# Tuning a nanobody's loops against BamD

The target was outer membrane protein assembly factor BamD from an unclassified Elusimicrobiota bacterium, possibly a single domain of it. The site was a largely helical surface where small nonpolar side chains lay among polar and charged ones.

Target sequence: MTKYFLIVLALYGGCYYLWPHFSLYKGLALTKSRSGARWVPPMEYYIGVVYYQKEDYPRAQEAFTQLLAASPTGYYVPRALIYLSDAADRTRDWDVAKAAAARYVEEFPDGKEIELMRKRLEMLKYHHP

Starting nanobody: QVQLVESGGGSVQAGGSLRLSCVASGDTFSILAMGWFRQAPGKEREGVAALYPNLRLIYYADSVKGRFTVSLDNAKNTVYLQMNSLKPEDTALYYCAAATVVRKLSIRPEDFDYWGQGTQVTVSA

Predicted starting complex, target first:
């Protein structure tokens, strides 16, 4: 009884942690193949956020890079720049971290995170010129 | 489909300057990255520079940093490569390339989908 209970819990735990990764990997591939569709920007944003919450910063960076490369304007752009700057910093891709922060400061001077992003840009420029 | 046409190549003495142009046509709104590559005789094609306009980021190969500058004229769908302080080792066939999908930032040839025919740059000692 106890042995089978533990086996079932291990299987549920494995499915819970692996299923989102498997689905997100397919979703990111799908957004790549359909880059012109209107549903792609919100899907890329959602995928990026889920990877970020799971602390998979390289995959989060990939999703936000795809979004921002394809979508120079849009509802998700300011939030994607914040996420990309932080995820890139955590993966030690400081050129991307600086570029994302700099773009936010330039394009969204009235944004809610403007003071955070100014400070982040200044620190990134100082430590990683 | 995207068509790329390079121009501006030629012969110059060492220390001179040239400006290459690459005009994109066709489905230019699908272009997410543009780059310059070069291939010297007997060598593999190598990345020189890549431009990601929406990210406002430009990568340069270490061998050209400080000497070459990439710029973009969106109105003309034209990317430029300003080459200064040219050396004989810069002699190569220079290619313009474009990508319509960006998964990661790179200056590797395999990450670019469309290619021009190339323009020859020759630098005399």
């Amino acid at each position: 009884m106890t042995k089978y209970f533990l086996i079932v819990l291990a299987l549920y735990g494995g499915c819970y942690y692996l299923w989102p990764h498997f689905s997100l990997y397919k979703g990111l591939a799908l957004t790549k193949s359909r880059s012109g569709a209107r549903w792609v920007p919100p899907m890329e944003y959602y995928i990026g956020v889920v990877y970020y919450q799971k602390e998979d910063y390289p995959r989060a960076q990939e999703a936000f890079t795809q979004l921002l490369a394809a979508s120079p304007t849009g509802y998700y752009v300011p939030r994607a720049l914040i996420y990309l700057s932080d995820a890139a910093d955590r993966t030690r891709d400081w050129d991307v971290a600086k570029a994302a922060a700099a773009r936010y400061v330039e394009e969204f001077p009235d944004g809610k995170e403007i003071e955070l992003m100014r400070k982040r840009l200044e620190m990134l420029k100082y430590h990683h010129p | 489909q995207v068509q790329l046409v390079e121009s501006g190549g030629g012969s110059v003495q060492a220390g001179g300057s040239l400006r290459l142009s690459c005009v994109a046509s066709g489905d230019t709104f699908s272009i997410l990255a543009m780059g310059w590559f070069r291939q010297a005789p007997g060598k593999e094609r190598e990345g020189v520079a890549a431009l990601y306009p929406n990210l406002r980021l430009i990568y340069y190969a270490d061998s050209v940093k400080g000497r070459f500058t990439v710029s973009l004229d969106n109105a003309k769908n034209t990317v430029y490569l300003q080459m200064n302080s040219l050396k004989p080792e810069d002699t190569a066939l220079y290619y313009c390339a474009a990508a319509t999908v960006v998964r990661k930032l790179s200056i590797r040839p395999e990450d670019f989908d469309y290619w021009g025919q190339g323009t020859q740059v020759t630098v005399s000692a």

All structures and outcomes here were computed predictions, with nothing measured experimentally. Residues are numbered sequentially along each chain, without an antibody numbering scheme. Each step made one or more swaps in the current lead, the best design up to that point, and was compared with it.

## 1. Leu57 to Lys

Binder Leu57, in the second binding loop (CDR2), rested against target Ala99. Swapping it for lysine was predicted to weaken binding, and the starting design was kept. No reliable complex emerged, but a charged side chain probably suited this nonpolar patch poorly.

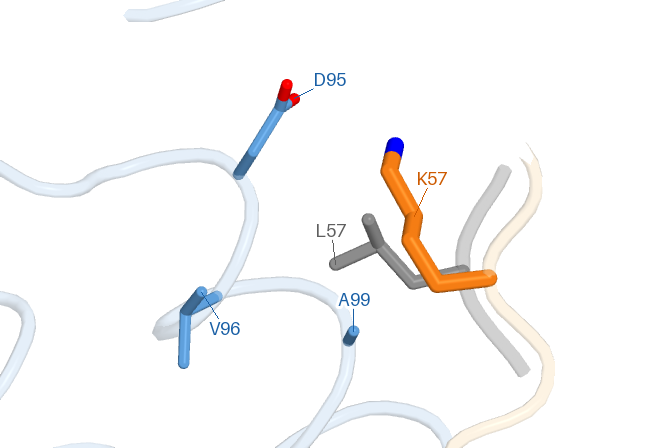
Leu57 to Lys is shown near target Asp95, Val96 and Ala99, with the old side chain gray, the new one orange and target residues blue. In every panel, a dashed line is a polar contact in that particular model; the description keeps to bonds found in a majority of the models.

## 2. Phe29 to Ser, Leu32 to Ala and Asn54 to Arg

In CDR1, Phe29 had no consistent contact, while Leu32 touched target Ala69 and Ala70. Asn54 in CDR2 lay against target Ala69 and Pro72, hydrogen-bonding to the Ala69 backbone and, through its own backbone, to target Arg103.

The predicted effect was negative, and the swaps were dropped. The nanobody's placement became uncertain, and no single swap could be blamed.

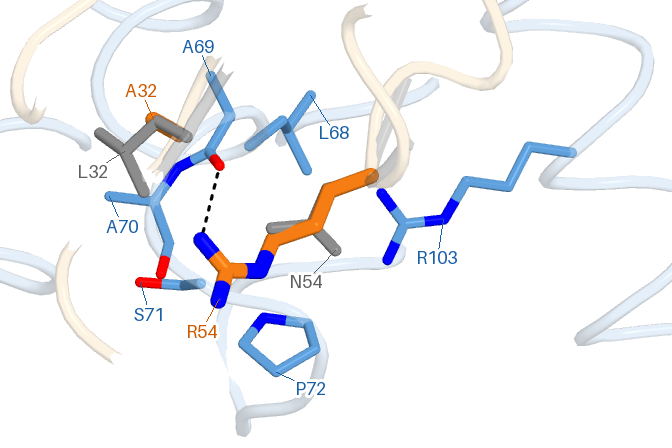
Asn54 to Arg and Leu32 to Ala appear with target Ala69, Ala70, Pro72 and Arg103.

## 3. Thr100 to Val

Thr100 in CDR3 had no regular partner on the target. Valine, which replaces its hydroxyl with a methyl group, was predicted to be neutral and was not adopted. It only grazed target Ser35, so there was probably little gained or lost.

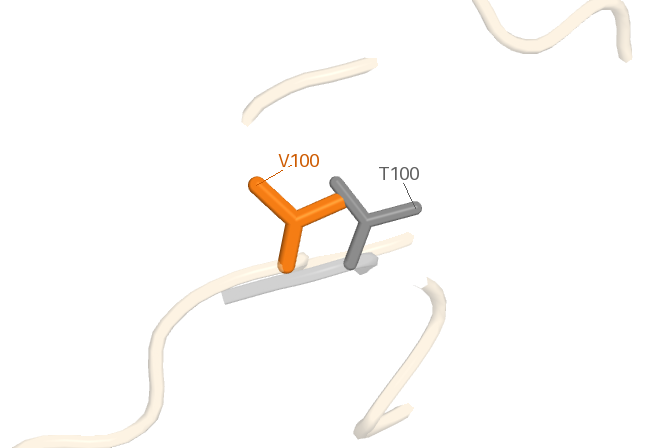
Thr100 to Val is shown with no target residue near enough to draw.

## 4. Leu57 to Arg

Arginine replaced the CDR2 leucine that touched target Ala99. This variant was predicted to bind more weakly and was set aside. Its contacts could not be assigned, but the results for lysine and arginine together suggested that long, positive side chains fitted badly here.

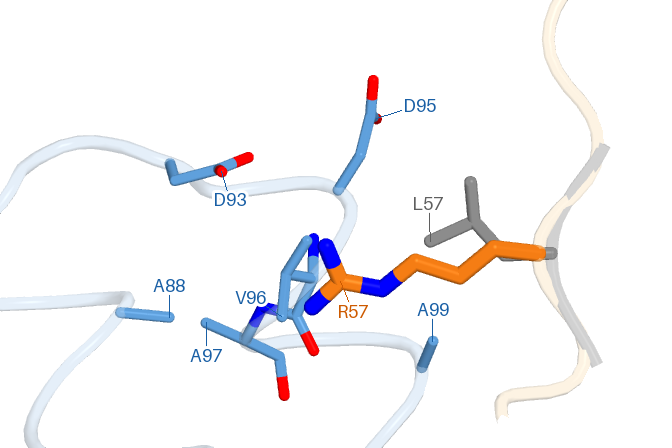
Leu57 to Arg is overlaid on the earlier pose, near target Asp93, Asp95, Val96 and Ala99.

## 5. Asn54 to Gly

This swap removed the CDR2 side chain that touched target Pro72 and hydrogen-bonded to the backbone of target Ala69. It was predicted to be deleterious, leaving the current lead unchanged. There was no dependable structure to inspect, though losing the amide and loosening the loop were both plausible causes.

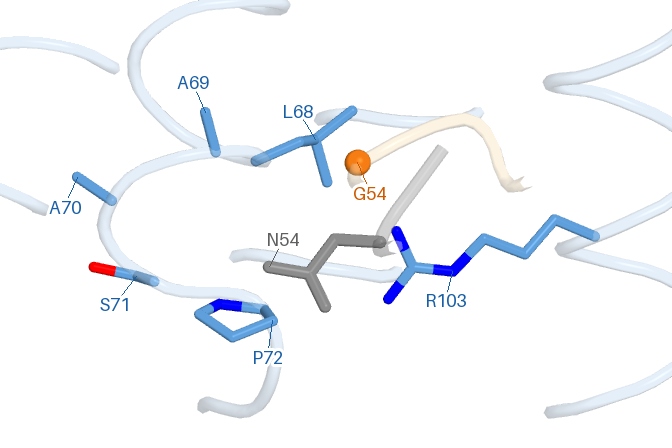
Asn54 to Gly is drawn beside target Ala69, Ser71, Pro72 and Arg103.

## 6. Leu32 to Ala, Leu55 to Tyr and Lys104 to Gly

Binder Leu32 met target Ala69 and Ala70, Leu55 in CDR2 leaned on target Leu68, and Lys104 in CDR3 made no lasting contact. Together the swaps were predicted to weaken binding, and none was kept. With the binding geometry unresolved, their separate effects remained unknown.

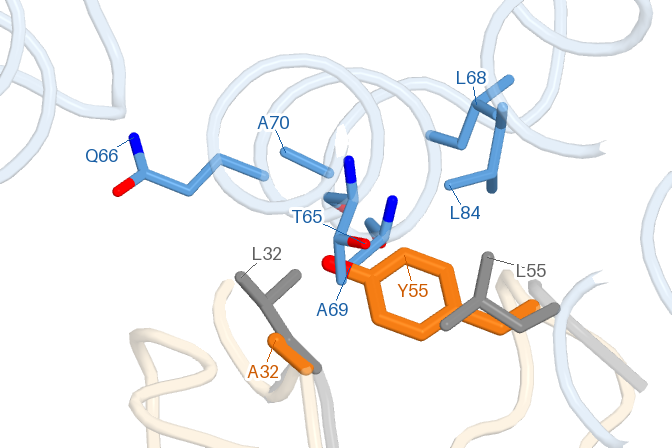
Leu55 to Tyr and Leu32 to Ala are superimposed on the earlier pose, by target Leu68, Ala69 and Ala70.

## 7. Leu55 to Arg

Arginine took the place of the binder leucine beside target Leu68. The predicted effect was negative, so leucine stayed. The variant could not be placed reliably, perhaps because a charged group is costly to bury against a hydrocarbon side chain.

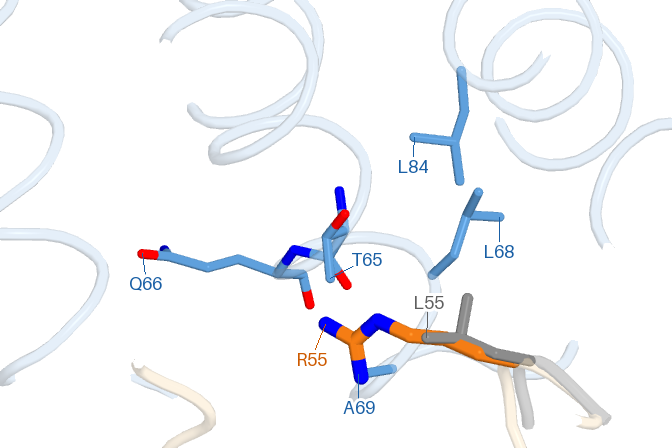
Leu55 to Arg is laid over the earlier pose, among target Thr65, Leu68, Ala69 and Leu84.

## 8. Ile58 to Thr, Val101 to Ser and Arg103 to Ala

Ile58 in CDR2 had no consistent contact. In CDR3, Val101 touched target Lys32, while binder Arg103 formed a salt bridge with target Glu62 but also sat near the positive charge of Lys32.

The combination was predicted to be deleterious and was discarded. No trustworthy complex was obtained. Losing the salt bridge may have mattered, although that change was not isolated.

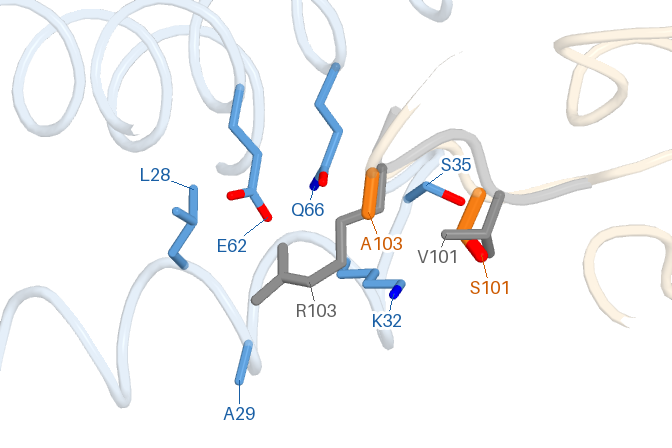
Binder Arg103 to Ala and Val101 to Ser appear with target Lys32, Ser35, Glu62 and Gln66.

## 9. Leu55 to Trp, Leu57 to Ile and Arg103 to Ile

These binder residues had contacted target Leu68, Ala99 and Glu62, respectively. The variant was predicted to bind more weakly, and the current lead stood. Its orientation was unclear, so added bulk, altered branching and lost charge all remained possible explanations.

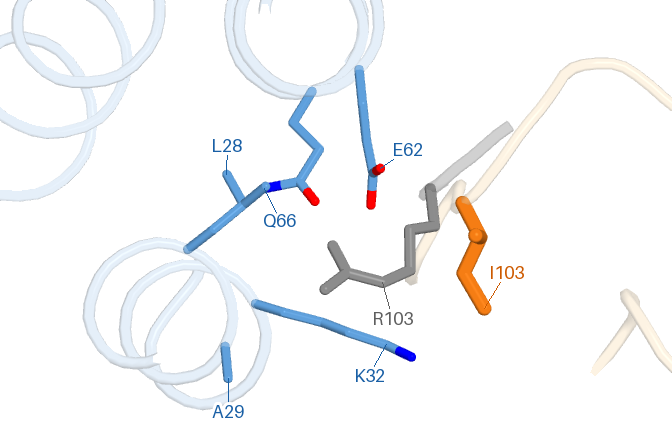
Binder Arg103 to Ile is overlaid on the earlier pose, near target Lys32, Glu62 and Gln66.

## 10. Leu55 to Tyr

Tyrosine now replaced the binder leucine against target Leu68 with no accompanying swap. It was predicted to weaken binding and was not retained. Although no reliable contacts could be read, tyrosine and arginine are both larger and more polar than leucine, suggesting a preference for a compact nonpolar group.

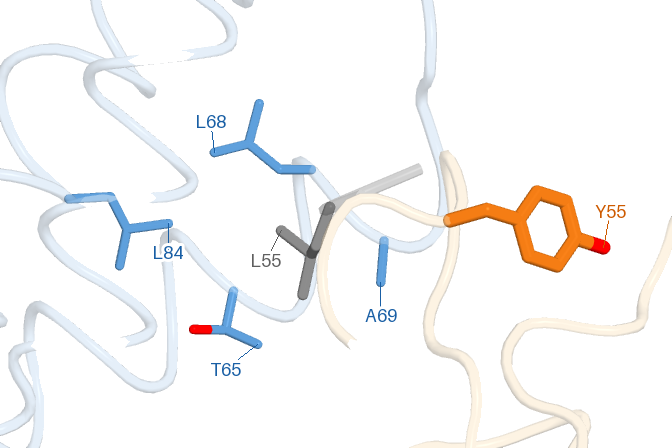
Leu55 to Tyr is placed on the earlier pose, beside target Thr65, Leu68, Ala69 and Leu84.

## 11. Arg56 to Lys, Leu57 to Phe and Arg103 to Tyr

Arg56 in CDR2 formed salt bridges with target Glu106 and Glu107. Binder Leu57 touched target Ala99, and binder Arg103 paired with target Glu62.

The predicted effect was negative, and all three swaps were dropped. The complex was again poorly defined. Lysine keeps the charge but lacks arginine's broad hydrogen-bonding head, which might matter between two glutamates, though either aromatic swap could also have been responsible.

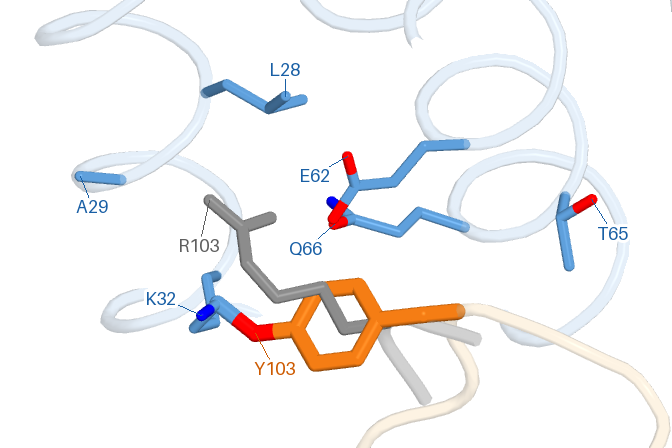
Binder Arg103 to Tyr is shown with target Lys32, Glu62, Thr65 and Gln66.

## 12. Leu32 to Tyr, Leu55 to Ala and Val101 to Ser

Binder Leu32 lay against target Ala69 and Ala70, Leu55 against target Leu68, and Val101 against target Lys32. This set was predicted to be deleterious, so the starting design remained the current lead. Alanine may have been too short to reach Leu68, but no dependable structure was available to check this.

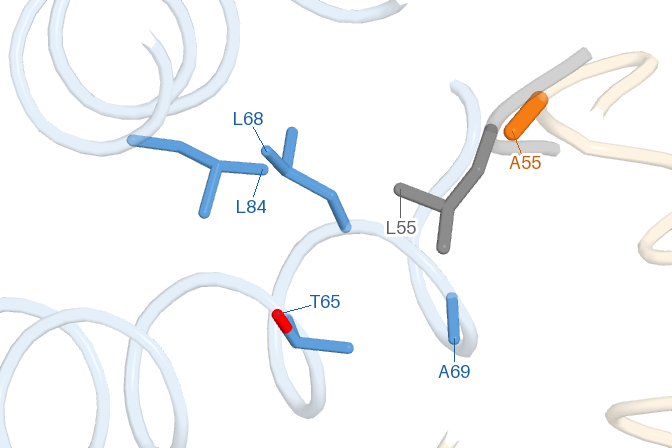
Leu55 to Ala is superimposed on the earlier pose, near target Thr65, Leu68, Ala69 and Leu84.

## 13. Val102 to Leu

Val102 in CDR3 sat against target Ala69. With leucine there, the nanobody was predicted to bind far more tightly, and it became the current lead.

Leu102 contacted target Thr65 and Gln66 instead. Binder Leu55 also reached Thr65, and binder Arg56 settled against target Arg103. Binder Leu32 lost touch with target Ala69, while binder Arg103 no longer lay against target Glu62 or near target Lys32. The longer side chain may have shifted the fit, improving packing and easing charge repulsion.

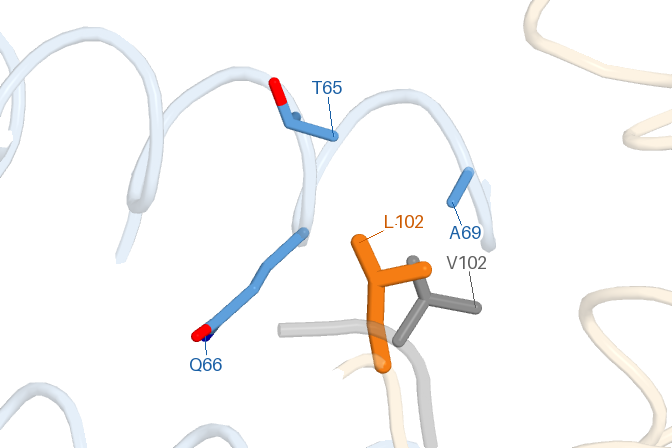
Val102 to Leu is drawn with target Thr65, Gln66 and Ala69.

## 14. Leu32 to Ala, Leu102 to Val and Arg103 to Asn

In the current lead, binder Leu32 touched target Ala70, Leu102 touched target Thr65 and Gln66, and binder Arg103 had no stable partner. The swaps were predicted to strengthen binding, and all were carried forward.

Binder Ala32 met target Ala69, as did the restored Val102, whose backbone hydrogen-bonded to that of target Gln66. Binder Asn103 and Lys104 both lay against target Glu62, with Lys104 forming a salt bridge. Binder Val101 gained contact with Gln66, while Leu55 lost target Thr65.

The smaller asparagine may have let Lys104 take over the charge pairing, but no swap could be credited alone. The return to valine suggested that a residue's value depended on its neighbors.

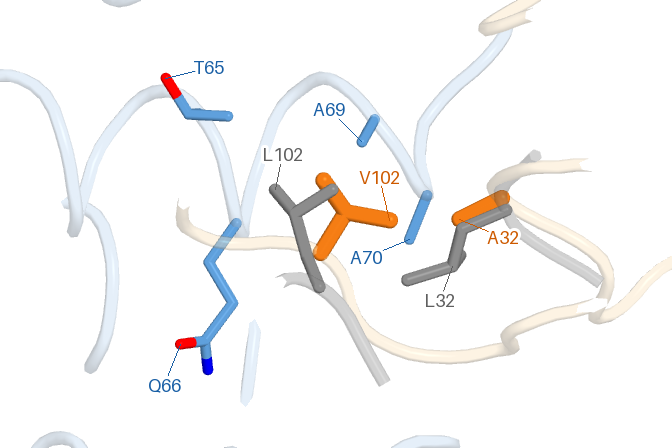
Leu102 to Val and Leu32 to Ala appear beside target Thr65, Gln66, Ala69 and Ala70.

## 15. Val101 to Ser

Val101 in CDR3 now touched target Lys32 and Gln66. Serine was predicted to be beneficial and was kept.

Ser101 stayed against Lys32 and hydrogen-bonded to it through the binder backbone. Binder Thr100 gained a hydrogen bond to target Ser35, and Asn103 gained one to target Gln66 while also touching Lys32. A smaller, polar residue probably let the loop settle onto this polar patch. The same swap had been discarded in steps 8 and 12, but there it came with other changes and a different CDR3.

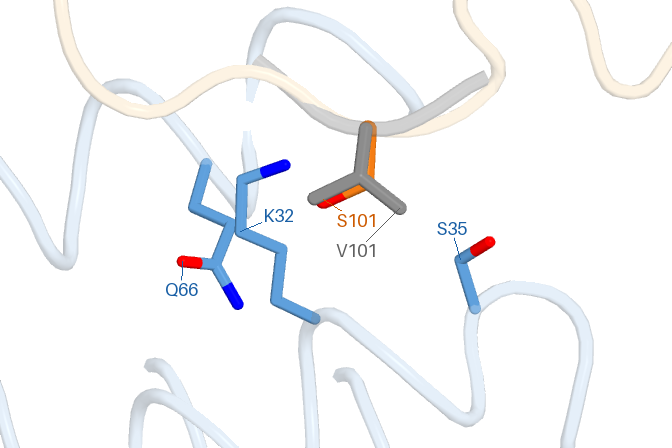
Val101 to Ser is shown with target Lys32, Ser35 and Gln66.

## What this target wants from a binder

The best design came from step 15 and was predicted to bind far more tightly than the start. It carried Leu32 to Ala, Val101 to Ser and Arg103 to Asn.

Final sequence: QVQLVESGGGSVQAGGSLRLSCVASGDTFSIAAMGWFRQAPGKEREGVAALYPNLRLIYYADSVKGRFTVSLDNAKNTVYLQMNSLKPEDTALYYCAAATSVNKLSIRPEDFDYWGQGTQVTVSA

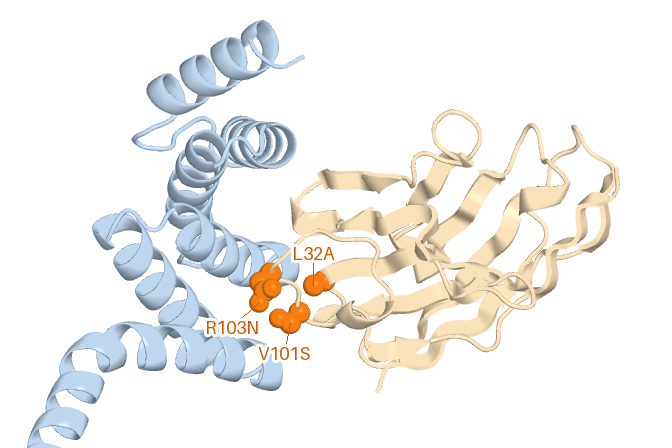
The whole final complex shows the target in pale blue and the binder in pale orange, with side chains that differ from the start as orange spheres.

In CDR2, the predictions favored leucine at 55 against target Leu68, leucine at 57 against target Val96 and Ala99, and an amide at 54 to bond with the target backbone. Arg56 paired with target Glu106 and Glu107, though it was never changed alone. In CDR1, alanine at 32 sufficed to touch target Ala69.

In CDR3, they favored a run of small, mostly polar residues: Thr100, Ser101, Val102 and Asn103 supplied hydrogen bonds to target Lys32, Ser35 and Gln66. Beside them, Lys104 matched the charge of target Glu62, and Leu105 covered target Thr65.

The predictions argued against positive charge at binder positions 55 and 57, tyrosine at 55, and glycine at 54.